The target is an (S)-ureidoglycine aminohydrolase cupin domain-containing protein from Chloroflexota.

Target sequence: MNASRQNITSTTVSETNLDPWPIGKENILSGDAEAYGTVLWQSKDKLLCNGVWSCTAGKFNWEYTWNETFYLTQGKMTISVNNAESTEYNAGDLVFIPNGTSTTWTIIEPVRKVFHLESETPLEF

Starting antibody Fv, with heavy and light chains each numbered sequentially: VH: QVQLVESGGGVVQPGRSLRLSCAASGFDFSKFNIHWVRQAPGKGLEWVALISHDGKQKYYADSVKGRFTISRDNSKNTVYLQVNTLRAEDTALYYCARFYVLFAQSAELKKSYWGQGTLVTVSS VL: QSVLTQPPSVSAAPGQMVTISCSGSSSDDDNYVVSWYQHLPGTAPKLLIYDADKRPSGIPDRFSGSKSGTSVTLGITGLQTGDEADYYCGTHDLTTSIVVFGGGTKLTVL

Every structure and binding outcome here is computed, not measured.

## Variant 1: heavy Leu50Met and Ala104Ser

Relative to the parent sequence, heavy Leu50Met with Ala104Ser is predicted to bind worse. Before and after, heavy 50 only grazes target Asn17, and heavy 104 only brushes target Pro20, Trp21, Pro22 and Phe125. The losses are in the light chain: two hydrogen bonds to the target backbone, and the salt bridge from light Lys54 to target Glu124. Any effect therefore seems indirect.

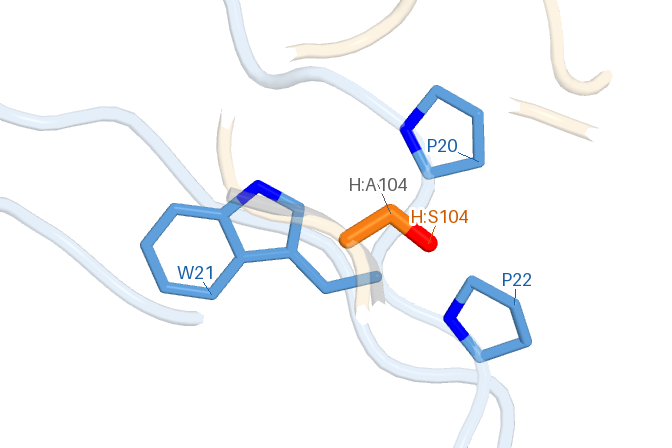
Heavy Ala104Ser beside target Pro20, Trp21 and Pro22, with the old side chain gray, the new one orange and target residues blue. Only one of the repeated predictions is pictured each time, with dashes for its possible hydrogen bonds; the discussion ignores those that don't recur across predictions.

## Variant 2: light Asp29Gln

Versus the parent sequence, light Asp29Gln is expected to be an equally good binder, and it is not adopted. The aspartate in CDR-L1 rests against target Arg5, whereas the glutamine finds no lasting partner. Light Asn31 also loses its hydrogen bond to target Thr9. Neither contact appears essential.

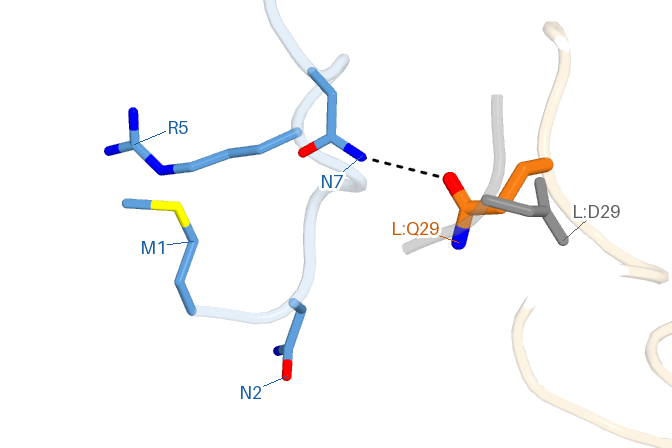
Light Asp29Gln with target Met1, Asn2, Arg5 and Asn7.

## Variant 3: heavy Phe32Lys and light Thr95Lys

Combining heavy Phe32Lys with light Thr95Lys greatly reduces predicted target engagement. In the parent, the phenylalanine lies against target Pro20, and the threonine hydrogen-bonds to the strand backbone at target Val39 and Leu40. The variant cannot be placed reliably. Long, charged side chains may suit these close contacts poorly, but either lysine could be responsible.

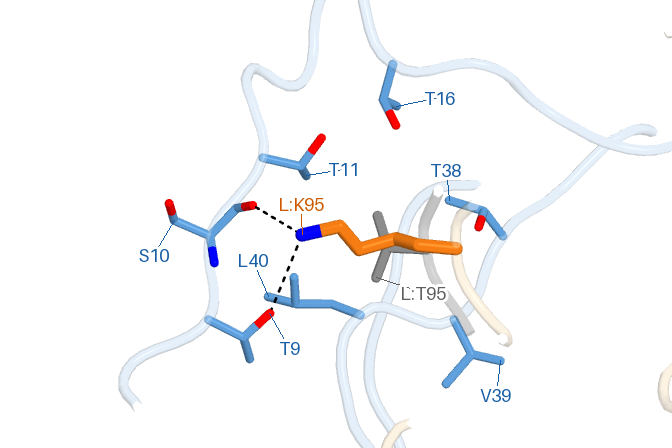
Light Thr95Lys with target Thr9, Thr11 and the Thr38 to Leu40 strand.

## Variant 4: light Asp29Gln, His92Arg and Thr95Pro

Against the target, the form with light Asp29Gln, His92Arg and Thr95Pro is predicted to outperform the parent sequence, and it becomes the new parent. In CDR-L3, light His92 had no stable contact, but the longer, positive arginine forms a salt bridge with target Asp19. Light Pro95 gives up the threonine's hydrogen bonds, sits against target Leu40 and bonds to target Thr38 through its backbone.

The pose shifts, and heavy Leu102 gains a backbone hydrogen bond to target Trp21. Since light Asp29Gln alone was neutral and again makes no lasting contact, the CDR-L3 pair is the likelier source of the gain.

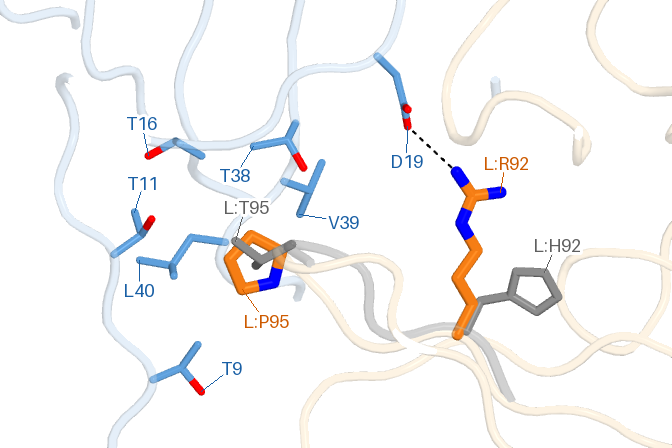
Light Thr95Pro and His92Arg with target Asp19, Thr38, Val39 and Leu40.

## Variant 5: heavy Lys31Ile and Phe103Thr, light Pro95Tyr

Given heavy Lys31Ile and Phe103Thr plus light Pro95Tyr, the antibody is expected to bind far worse, and no dependable pose emerges. Isoleucine cannot reproduce the salt bridge from heavy Lys31 to target Glu34. Threonine is probably too small to replace heavy Phe103 against target Trp21, Val39, Gln42 and Phe125, while tyrosine may crowd the strand at target Leu40. Their shares cannot be separated.

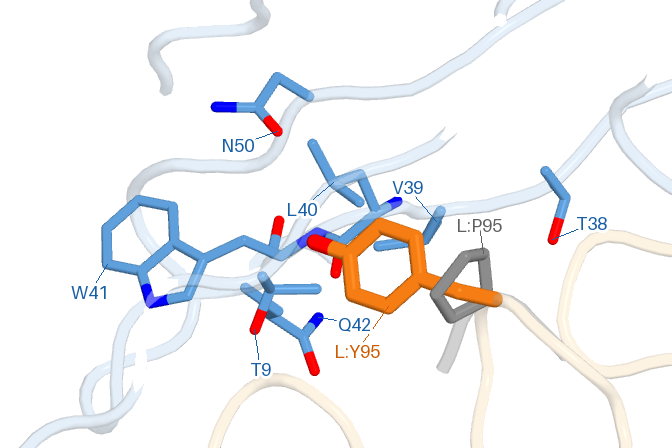
Light Pro95Tyr, laid onto the parent's pose, beside target Thr38 to Gln42.

## Variant 6: light Leu94Gln

Relative to the parent sequence, light Leu94Gln is predicted to bind about the same, so leucine stays. Its nonpolar contact with target Val39 gives way to a glancing approach to target Val39 and Leu40, and light Asn31 and Pro95 each lose a hydrogen bond. The leucine side chain seems to contribute little.

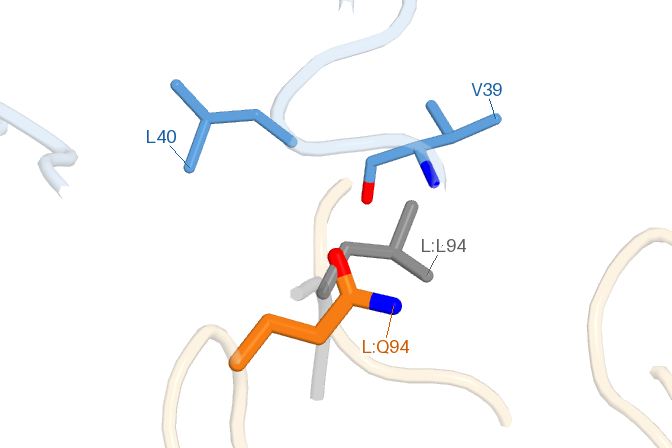
Light Leu94Gln with target Val39 and Leu40.

## Variant 7: heavy Leu109Ser and light Asp51Asn

Versus the parent sequence, heavy Leu109Ser with light Asp51Asn is modelled as a much weaker binder. The small, polar serine abandons the leucine's contact with target Pro22, and the neutral asparagine loses the salt bridge to target Lys46. Several hydrogen bonds elsewhere also go. Light Asp30 newly meets target Trp41 and Lys44, apparently without compensating.

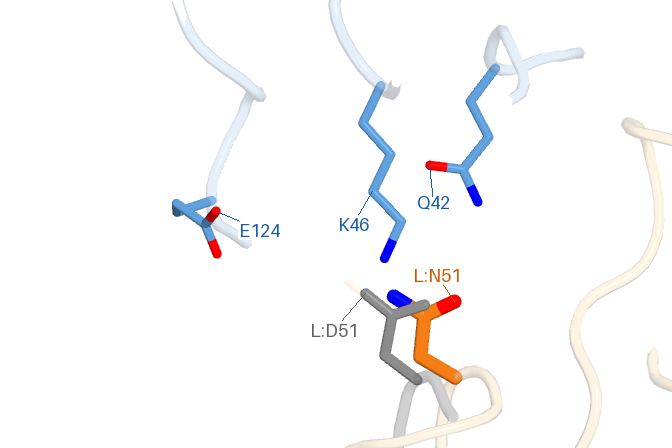
Light Asp51Asn with target Gln42, Lys46 and Glu124.

## Variant 8: heavy Ser52Gly

Heavy Ser52Gly improves predicted target engagement and is carried forward. The serine in CDR-H2 lies against target Asn17, which the glycine hardly reaches, and light Leu94 loses its packing on target Val39. These contacts do not explain the gain. Removing the side chain may ease crowding or free the loop's backbone.

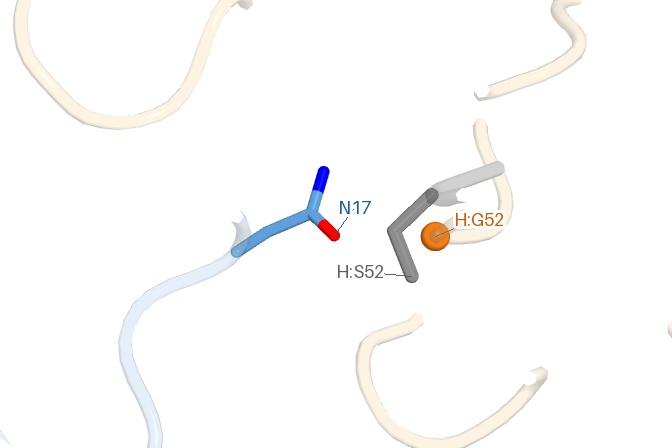
Heavy Ser52Gly beside target Asn17.

## Variant 9: light Gln29Asp and Pro95Thr

With light Gln29Asp and Pro95Thr, the antibody is expected to perform worse than the parent sequence. Both restore starting residues. Light Gln29 had come to rest on target Asn7, while the aspartate only skims target Arg5. Light Thr95 keeps contact with target Leu40 and adds a hydrogen bond to its backbone, but light Asn31 loses its own bond there. Light Arg92 is still present, so the Gln29 and Pro95 pair appears to have value of its own.

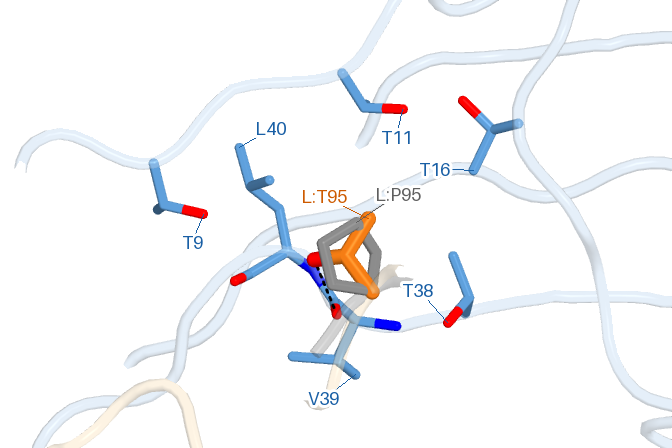
Light Pro95Thr with target Thr38, Val39 and Leu40.

## Variant 10: heavy Gly52Leu and Leu102Ile

If given heavy Gly52Leu and Leu102Ile, the antibody is predicted to bind far worse. Heavy Leu52 presses against target Asn17, while the beta-branched heavy Ile102 lacks the backbone hydrogen bond to target Trp21 and merely grazes target Asp19. The pose shifts, costing heavy Lys31, Asn33 and Val101 a contact each. Crowding at heavy 52 would fit the earlier gain from glycine, although the isoleucine could also be the cause.

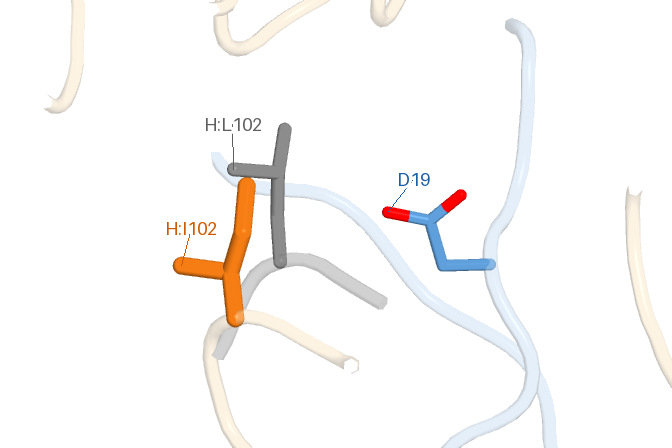
Heavy Leu102Ile beside target Asp19.

## Variant 11: heavy Val101Ile and Leu102Pro

Relative to the parent sequence, heavy Val101Ile with Leu102Pro is predicted to bind better, and both are kept. These CDR-H3 positions retain their partners: heavy 101 lies against target Asp19 and Pro20, and the backbone of heavy 102 bonds to target Trp21. Isoleucine may fill the space more fully, and proline may hold the loop in its bound shape.

Farther away, light Asp28, Gln29 and Asp30 gain hydrogen bonds to target Gln6 and Asn7. The salt bridge from light Asp51 to target Lys46 disappears, suggesting that it is dispensable here.

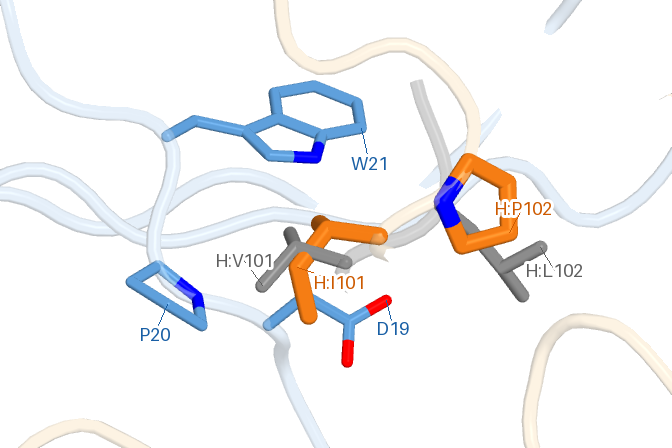
Heavy Val101Ile and Leu102Pro with target Asp19, Pro20 and Trp21.

## Variant 12: heavy Phe103Gly and light Asp30Thr

Versus the parent sequence, heavy Phe103Gly with light Asp30Thr is expected to be the weaker binder. Glycine removes the ring from the largely nonpolar patch around target Trp21, Val39 and Phe125. Light Asp30 had a salt bridge to target Lys44 and hydrogen bonds to target Gln6 and Trp41; the uncharged threonine engages target Gln42 instead. Its CDR-L1 neighbors also lose their bonds to target Arg5, Gln6 and Asn7. Either substitution could account for the decline.

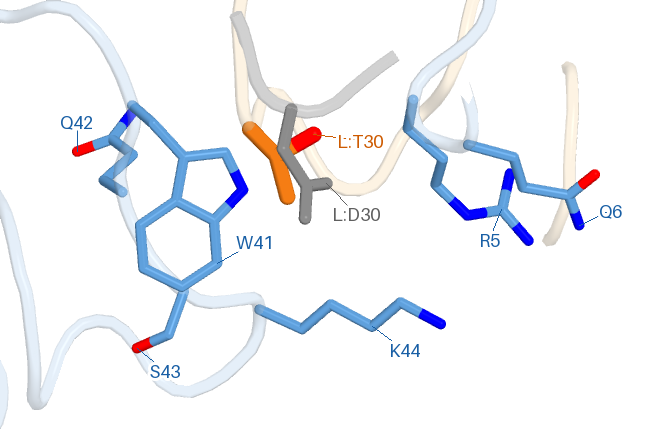
Light Asp30Thr with target Arg5, Gln6 and Trp41 to Lys44.

## Variant 13: heavy Ile101Tyr

Heavy Ile101Tyr sharply reduces predicted target engagement. Tyrosine still contacts target Asp19 and Pro20, but heavy Pro102 loses its backbone hydrogen bond to target Trp21, and light Asp28 and Gln29 each lose one too. The ring is probably too bulky for a site that accommodates valine and isoleucine.

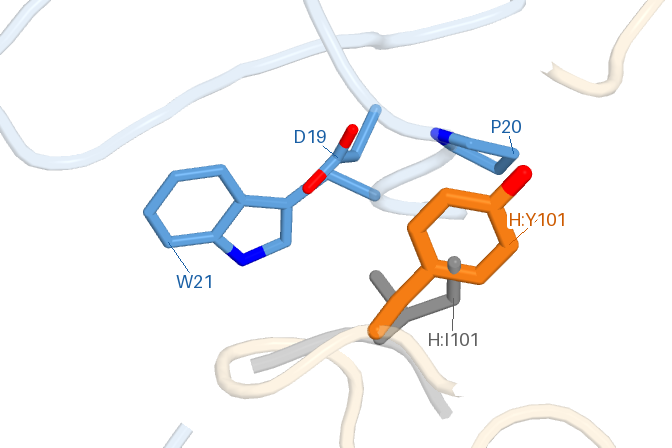
Heavy Ile101Tyr with target Asp19, Pro20 and Trp21.

## Variant 14: heavy Ile101Asp, light Gln29His and Pro95Ile

The form with heavy Ile101Asp plus light Gln29His and Pro95Ile is predicted to perform far worse than the parent sequence, and it has no reliable pose. Aspartate would put a negative charge beside target Asp19, inviting repulsion. Histidine may not reproduce the glutamine's bonds to the backbone of target Arg5 and Asn7, and isoleucine lacks the proline's constraint beside target Leu40. No single cause is isolated.

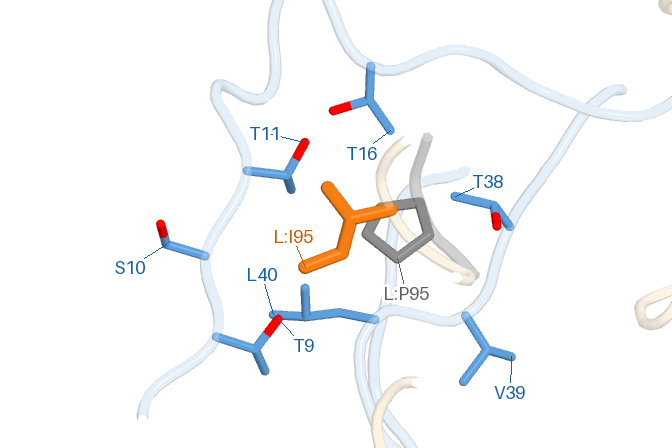
Light Pro95Ile, laid onto the parent's pose, with target Thr38, Val39 and Leu40.

## What the predictions favor

The best design is variant 11, which is predicted to bind far better than the starting antibody. It carries heavy Ser52Gly, Val101Ile and Leu102Pro, and light Asp29Gln, His92Arg and Thr95Pro.

Final sequence: VH: QVQLVESGGGVVQPGRSLRLSCAASGFDFSKFNIHWVRQAPGKGLEWVALIGHDGKQKYYADSVKGRFTISRDNSKNTVYLQVNTLRAEDTALYYCARFYIPFAQSAELKKSYWGQGTLVTVSS VL: QSVLTQPPSVSAAPGQMVTISCSGSSSDQDNYVVSWYQHLPGTAPKLLIYDADKRPSGIPDRFSGSKSGTSVTLGITGLQTGDEADYYCGTRDLPTSIVVFGGGTKLTVL

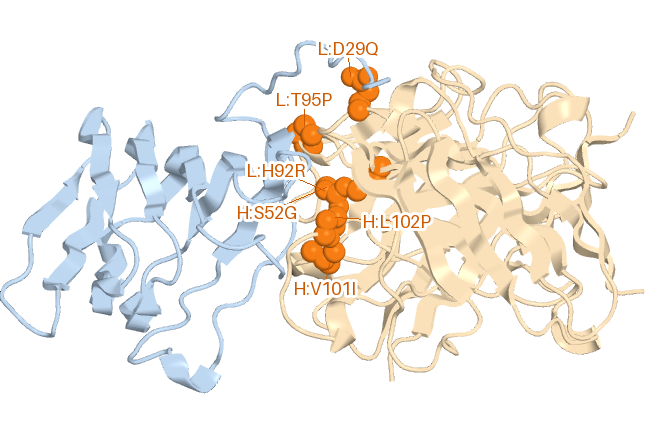
The final complex, with the target pale blue, the binder pale orange and side chains that differ from the start as orange spheres.

Along target Asp19 to Pro22, the predictions favor a compact aliphatic side chain at heavy 101, proline at heavy 102 with its backbone bonded to Trp21, and nonpolar contacts from heavy Phe32 and Leu109. An aromatic at heavy 103 covers target Trp21, Val39 and Phe125. Glycine is favored at heavy 52, beside target Asn17, and proline at light 95, against target Leu40.

Complementary charges surround these contacts: light Arg92 meets target Asp19, heavy Lys31 meets target Glu34, and light Asp30 and Lys54 meet target Lys44 and Glu124. Light Gln29 adds hydrogen bonds to the target's N-terminal backbone, though it was neutral when tried alone. Light 94 tolerates glutamine.

The clearest thing to avoid is tyrosine-sized bulk at heavy 101. The predictions also argue against an acid there, large side chains at heavy 52 or light 95, and shrinking heavy 103 or 109, although these warnings come from combined substitutions and are less certain.